Engineer: The target is a DUF3870 domain-containing protein from Actinomycetes, possibly just one domain of it.

Target sequence: MSREVLVVGYAKLPQETAARALYGTLAVGAIVQVGEHTVVDAWTTLATPQTNAWVSTRLIGTNLLTAPDAFIDEIQTNYWGGARAAICQAFRDMVRRYHDNLESERTAQPR

Starting minibinder: RRLTPRERRALRRFQRAFQRFAEVQRRYGSSGSPEDEELRERAFREMQETMREFNEILREDEQ

Analyst: All structures and outcomes here are computed predictions, with no binding measurements behind them.

Engineer: The first mutant is Q25S, in the binder's first helix, where Gln25 hydrogen-bonds to the target's Thr25. What happens?

Analyst: Predicted affinity is higher, so this becomes the baseline. Ser25 only grazes the target's Gly24 and Thr25. The contacts don't explain the gain, though a short side chain may fit more easily beside this loop.

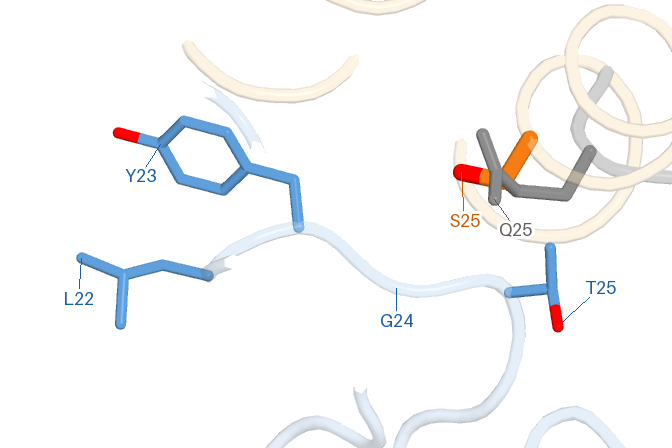
Q25S near the target's Gly24 and Thr25, with the old side chain gray, the new one orange and target residues blue. The close-ups each come from a single predicted structure, whose polar contacts are dashed; the discussion ignores those that don't recur across predictions.

Engineer: And L11M/R26D, in the same helix? Leu11 rests on the target's Ile31 and Trp43, and Arg26 hydrogen-bonds to the backbone of its Thr45.

Analyst: Predicted affinity is much lower, and the baseline stands. The binder can't be placed reliably. Methionine may fit the hydrophobic patch less well, or aspartate may be unwelcome near backbone oxygens, but the effects can't be separated.

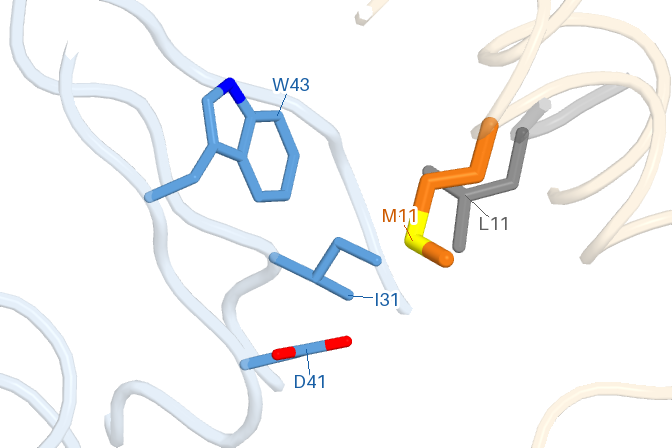
L11M beside the target's Ile31, Asp41 and Trp43.

Engineer: What about F14W? The first helix's Phe14 lies against the target's Leu6, Val8 and Trp43.

Analyst: That swap is kept, with higher predicted affinity. Trp14 meets the same residues, and its broader ring probably covers these hydrophobic strands more fully.

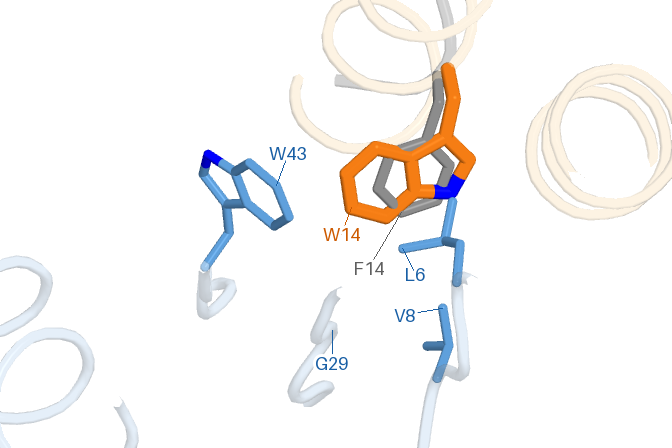
F14W among the target's Leu6, Val8 and Trp43.

Engineer: Next is L3Y/Q15K. Leu3, in the binder's opening loop, brushes the target's Glu4, while Gln15, in the first helix, just reaches its Trp43.

Analyst: The pair gives higher predicted affinity, and both swaps join the baseline. Tyr3 hydrogen-bonds to Glu4, and Lys15 lies against Trp43. Tyrosine supplies a hydroxyl, and lysine's long chain suits an aromatic face, so either could contribute.

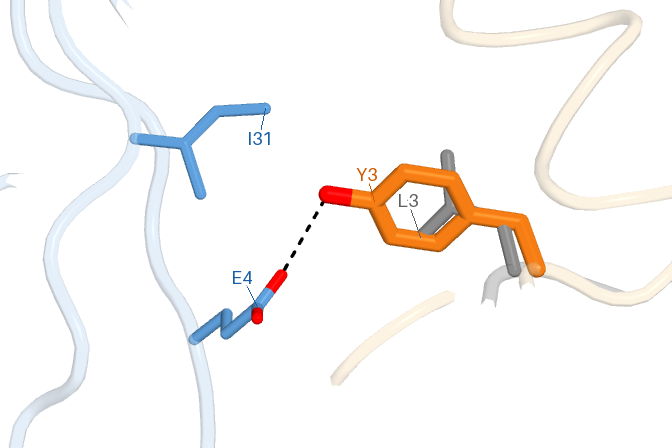
L3Y near the target's Glu4 and Ile31.

Engineer: In the second helix, Asn55 sits against the target's Leu6 and hydrogen-bonds to its backbone. How does N55F fare?

Analyst: Far lower in predicted affinity, so Asn55 stays. No trustworthy binding arrangement emerges. Phenylalanine can't replace the amide's bond to the strand backbone, and it may also be too bulky.

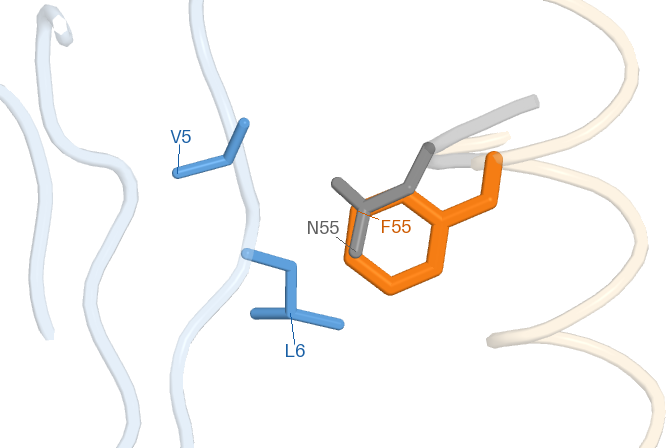
N55F beside the target's Val5 and Leu6.

Engineer: How about L39I? Leu39, also in the second helix, has no consistent contact with the target.

Analyst: Predicted affinity is about the same, and the swap isn't kept. Ile39 makes no lasting contact either, which probably explains the tolerance. The binder's Arg40 trades its hydrogen bond to the target's Thr25 for contact with Tyr23.

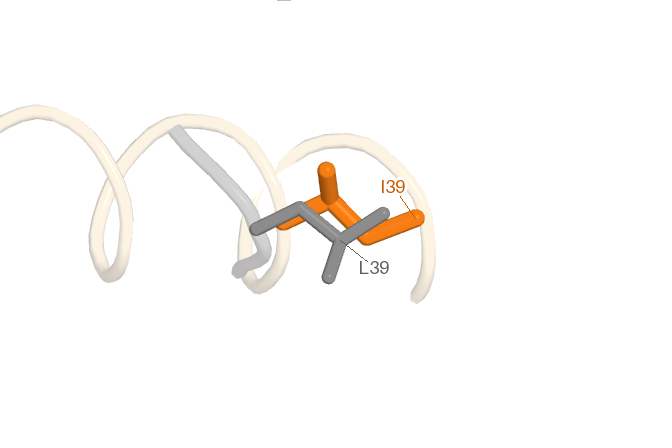
L39I, with no target residue close enough to draw.

Engineer: Then comes F54P. The second helix's Phe54 nestles against the target's Leu6 and Ile31.

Analyst: The baseline holds, because predicted affinity is sharply lower. Pro54 reaches only Leu6, and the binder's Leu11 also loses Ile31. Its Tyr3 switches from the target's Glu4 to Asp41, and its Ser25 settles against Thr25. Proline removes the ring and probably distorts the helix, shifting the interface.

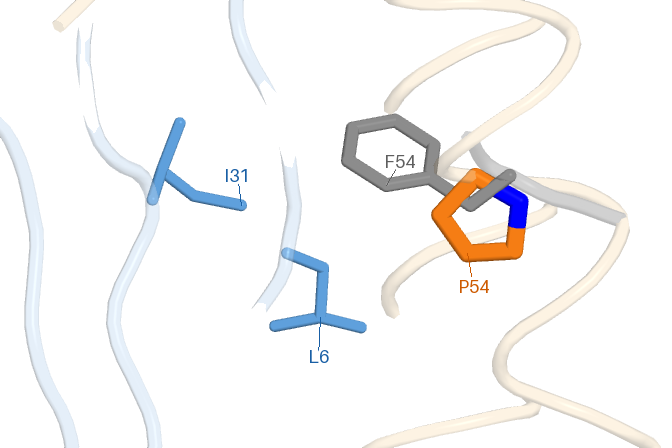
F54P next to the target's Leu6 and Ile31.

Engineer: At the end of that helix, Glu62 lies along the target's Arg3 and forms a salt bridge with it. What does E62V do?

Analyst: It leaves predicted affinity essentially unchanged, so Glu62 stays. Val62 still touches the arginine, without the charge pairing. A salt bridge at the edge, likely exposed to water, seems to add little.

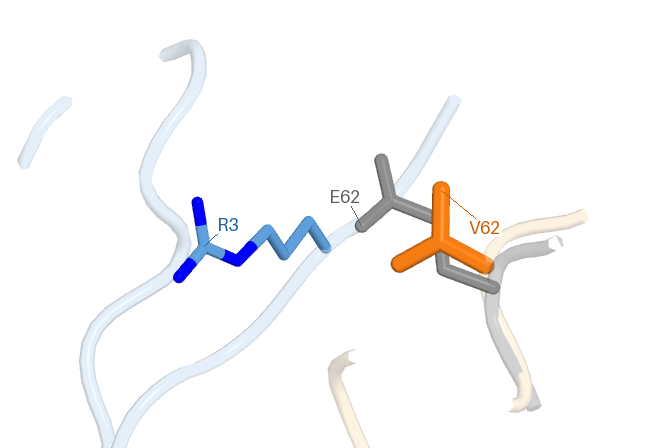
E62V beside the target's Arg3.

Engineer: G29A/M47Q changes both helices. Gly29 makes a backbone-to-backbone hydrogen bond with the target's Tyr23, and Met47 leans on its Tyr10.

Analyst: Predicted affinity is level with the baseline, and the pair is set aside. Ala29 puts its methyl against the target's Leu22, while Gln47 hydrogen-bonds to Tyr10. The new contacts may simply balance the old ones.

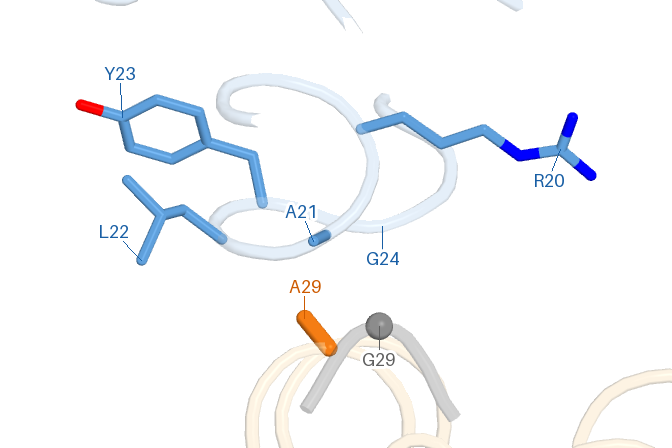
G29A by the target's Leu22 and Tyr23.

Engineer: What of M51Q? Met51, in the second helix, stretches across the target's Leu6, Val7 and Val8.

Analyst: There is no real change in predicted affinity, so methionine remains. Gln51 still touches Leu6 and Val8 and adds a hydrogen bond to the Leu6 backbone, which may offset its weaker hydrophobic packing.

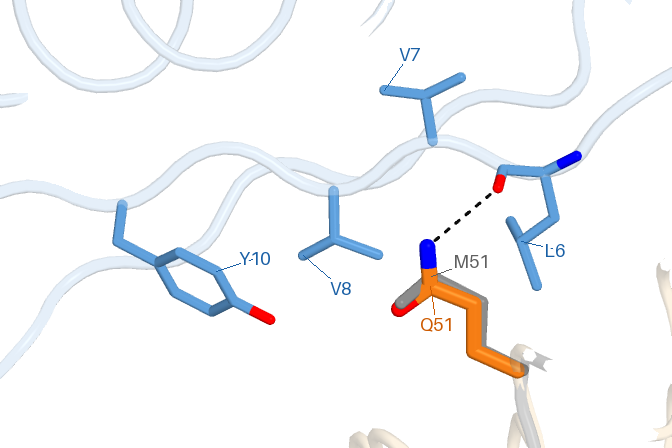
M51Q along the target's Leu6, Val7 and Val8.

Engineer: Now A22Q/L58I. Ala22, in the first helix, meets the target's Thr45, and Leu58, in the second, rests on its Glu4.

Analyst: Predicted affinity comes out much lower, and neither swap is kept. Gln22 touches Thr45 and hydrogen-bonds to the target's Leu46 backbone, but the binder's Arg26 loses its bond to Thr45. Ile58 only skims the target's Arg3 and Glu4. Crowding at binder position 22 or looser packing at 58 could be responsible.

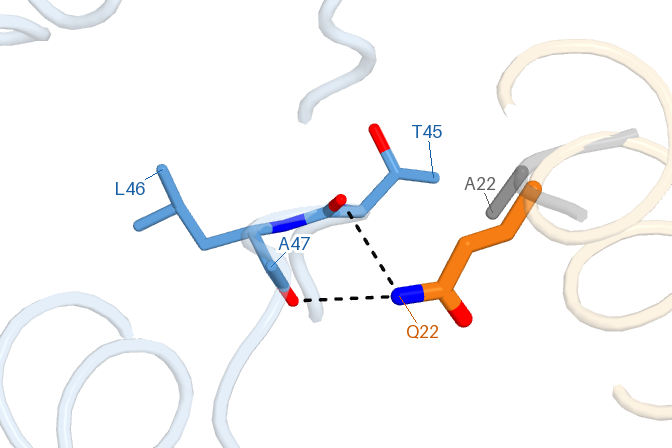
A22Q near the target's Thr45, Leu46 and Ala47.

Engineer: And F54D/N55D? That replaces the ring on the target's Leu6 and Ile31, along with the amide bonded to its Leu6 backbone.

Analyst: The baseline is unchanged, as the mutant's predicted affinity is far lower. Its position on the target is uncertain. Burying charge against hydrophobic residues is probably costly, and aspartate lacks asparagine's hydrogen-bond donor. Either swap might account for the loss.

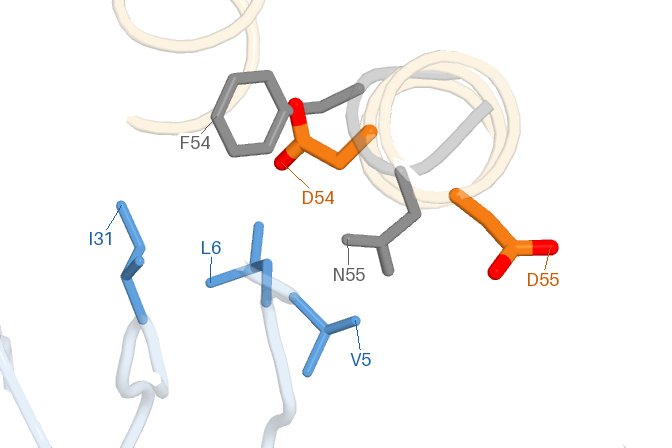
F54D/N55D laid onto the baseline's pose, beside the target's Val5, Leu6 and Ile31.

Engineer: Back in the opening loop, the binder's Tyr3 hydrogen-bonds to the target's Glu4. What happens with Y3R?

Analyst: Predicted affinity holds steady, and Tyr3 stays. The arginine forms salt bridges with the target's Glu4 and Asp41. Water probably competes for these charges, leaving them no more useful than tyrosine's hydrogen bond.

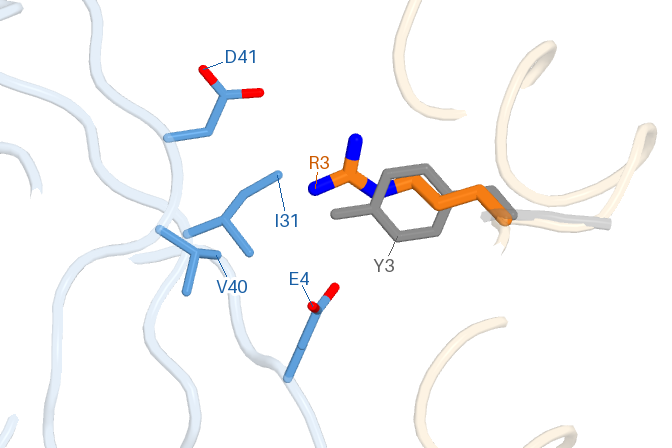
Y3R near the target's Glu4 and Asp41.

Engineer: M51L returns to the methionine spanning the target's Leu6, Val7 and Val8.

Analyst: The two are comparable in predicted affinity, so Met51 is retained. Leu51 covers Leu6 and Val8 but misses Val7, as glutamine did. Reaching Val7 therefore seems dispensable.

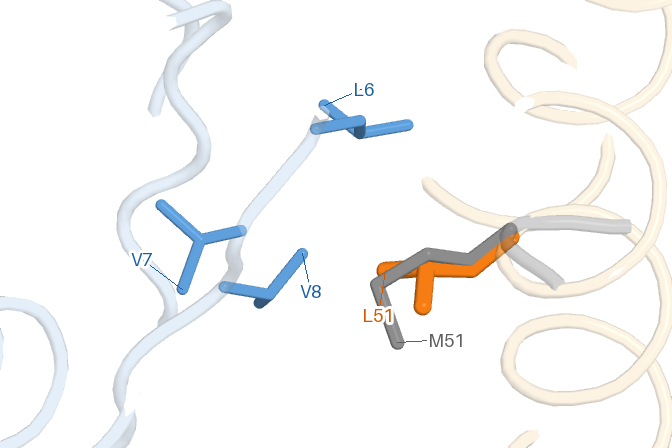
M51L against the target's Leu6, Val7 and Val8.

Engineer: What about A22G/G29A/M47Q? In the baseline, Ala22 touches the target's Thr45, Gly29 bonds to its Tyr23 backbone, and Met47 contacts its Tyr10.

Analyst: This mutant has higher predicted affinity and becomes the baseline. Gly22 hardly touches Thr45, Ala29 meets the target's Ala21 and Leu22, and Gln47 hydrogen-bonds to Tyr10. The binder's Phe18 now also reaches the target's Val28 and Gly29.

G29A/M47Q alone was neutral, so A22G makes the difference in this combination, although it is untested by itself. Removing the methyl may let the first helix settle closer.

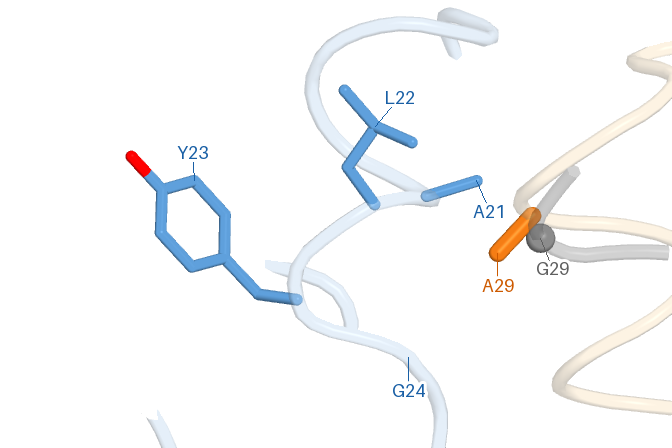
G29A near the target's Ala21, Leu22 and Tyr23.

Engineer: Next is R26A. Arg26 hydrogen-bonds to the target's Thr45 backbone and now also lies on its Ala47.

Analyst: Predicted affinity barely moves, and Arg26 stays. Ala26 has no persistent contact, so the arginine appears optional here. That suggests its lost bond alone may not explain the earlier drops, though the baseline has changed since.

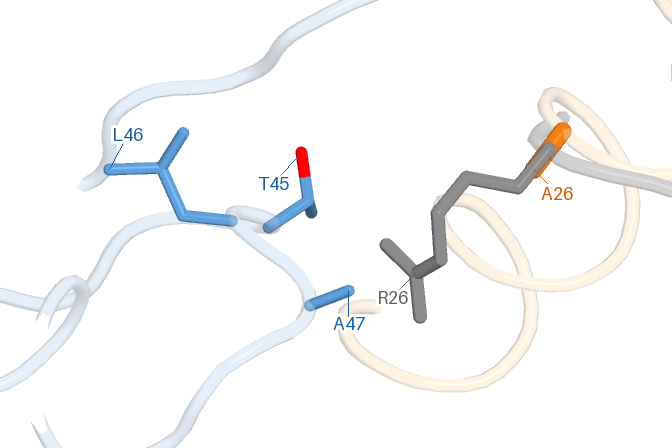
R26A beside the target's Thr45, Leu46 and Ala47.

Engineer: And Q19V? The first helix's Gln19 hydrogen-bonds to the backbone of the target's Thr44.

Analyst: Predicted affinity is much as before, so the swap isn't adopted. Val19 makes no regular contact. Glutamine's bond may be worth little more than one to water.

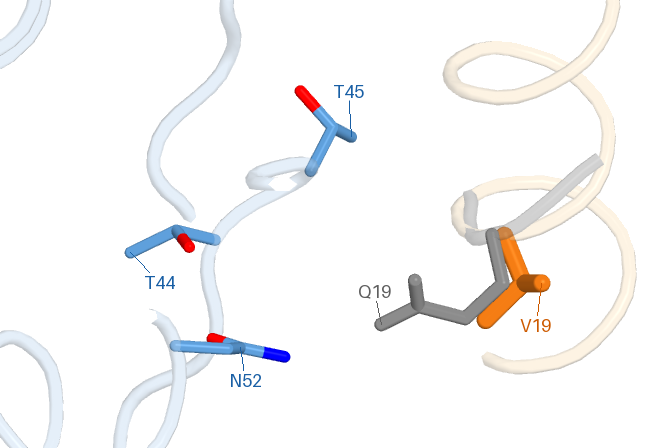
Q19V near the target's Thr44, Thr45 and Asn52.

Engineer: What does F44N do? Phe44, in the second helix, sits against the target's Tyr10.

Analyst: It makes no appreciable difference to predicted affinity, and Phe44 remains. Asn44 scarcely reaches Tyr10, the binder's Gln48 loses its hydrogen bond to that tyrosine, and its Phe18 slips off the target's Gly29. The contacts don't explain why this costs so little.

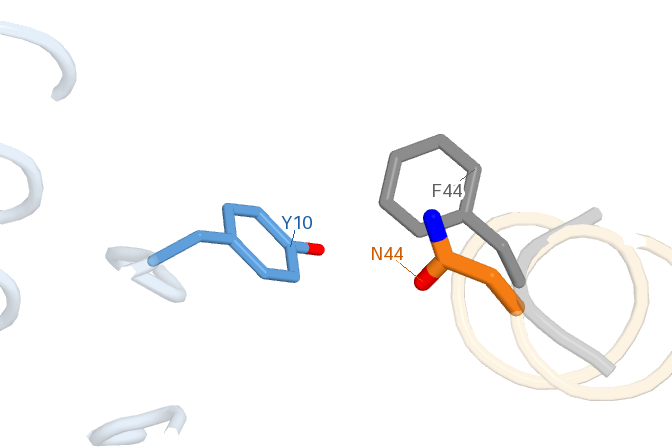
F44N beside the target's Tyr10.

Engineer: Which design is best overall?

Analyst: The one carrying L3Y/F14W/Q15K/A22G/Q25S/G29A/M47Q. Its predicted affinity is far higher than the starting design's, and its interface is modelled with confidence.

Final sequence: RRYTPRERRALRRWKRAFQRFGEVSRRYASSGSPEDEELRERAFREQQETMREFNEILREDEQ

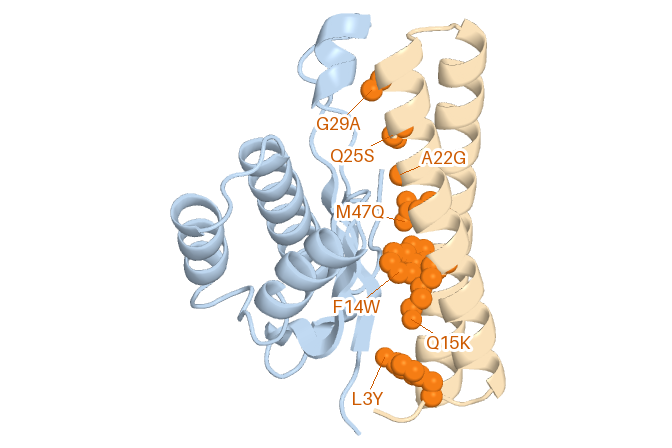
The final complex, with the target pale blue, the binder pale orange and side chains that differ from the start as orange spheres.

Engineer: So what does this target want from a binder?

Analyst: The predictions favor large hydrophobic side chains over the target's Leu6, Val8, Ile31 and Trp43, supplied by the binder's Leu11, Trp14, Phe18 and Phe54. Tryptophan beats phenylalanine at position 14, while Phe18's role is inferred from contacts alone. They also favor Asn55, whose amide bonds to the target's Leu6 backbone.

Small residues suit the first helix where it passes the target's loops: Ser25, and Gly22 in combination with Ala29 and Gln47. The binder's Tyr3 and Lys15 help as a pair. Binder positions 19, 26, 39, 44, 51 and 62 tolerate the swaps tried, and extra salt bridges from position 3 bring no predicted gain.

The changes to avoid are proline at binder position 54, a bulky ring at 55 and aspartates at both, along with the pairs L11M/R26D and A22Q/L58I.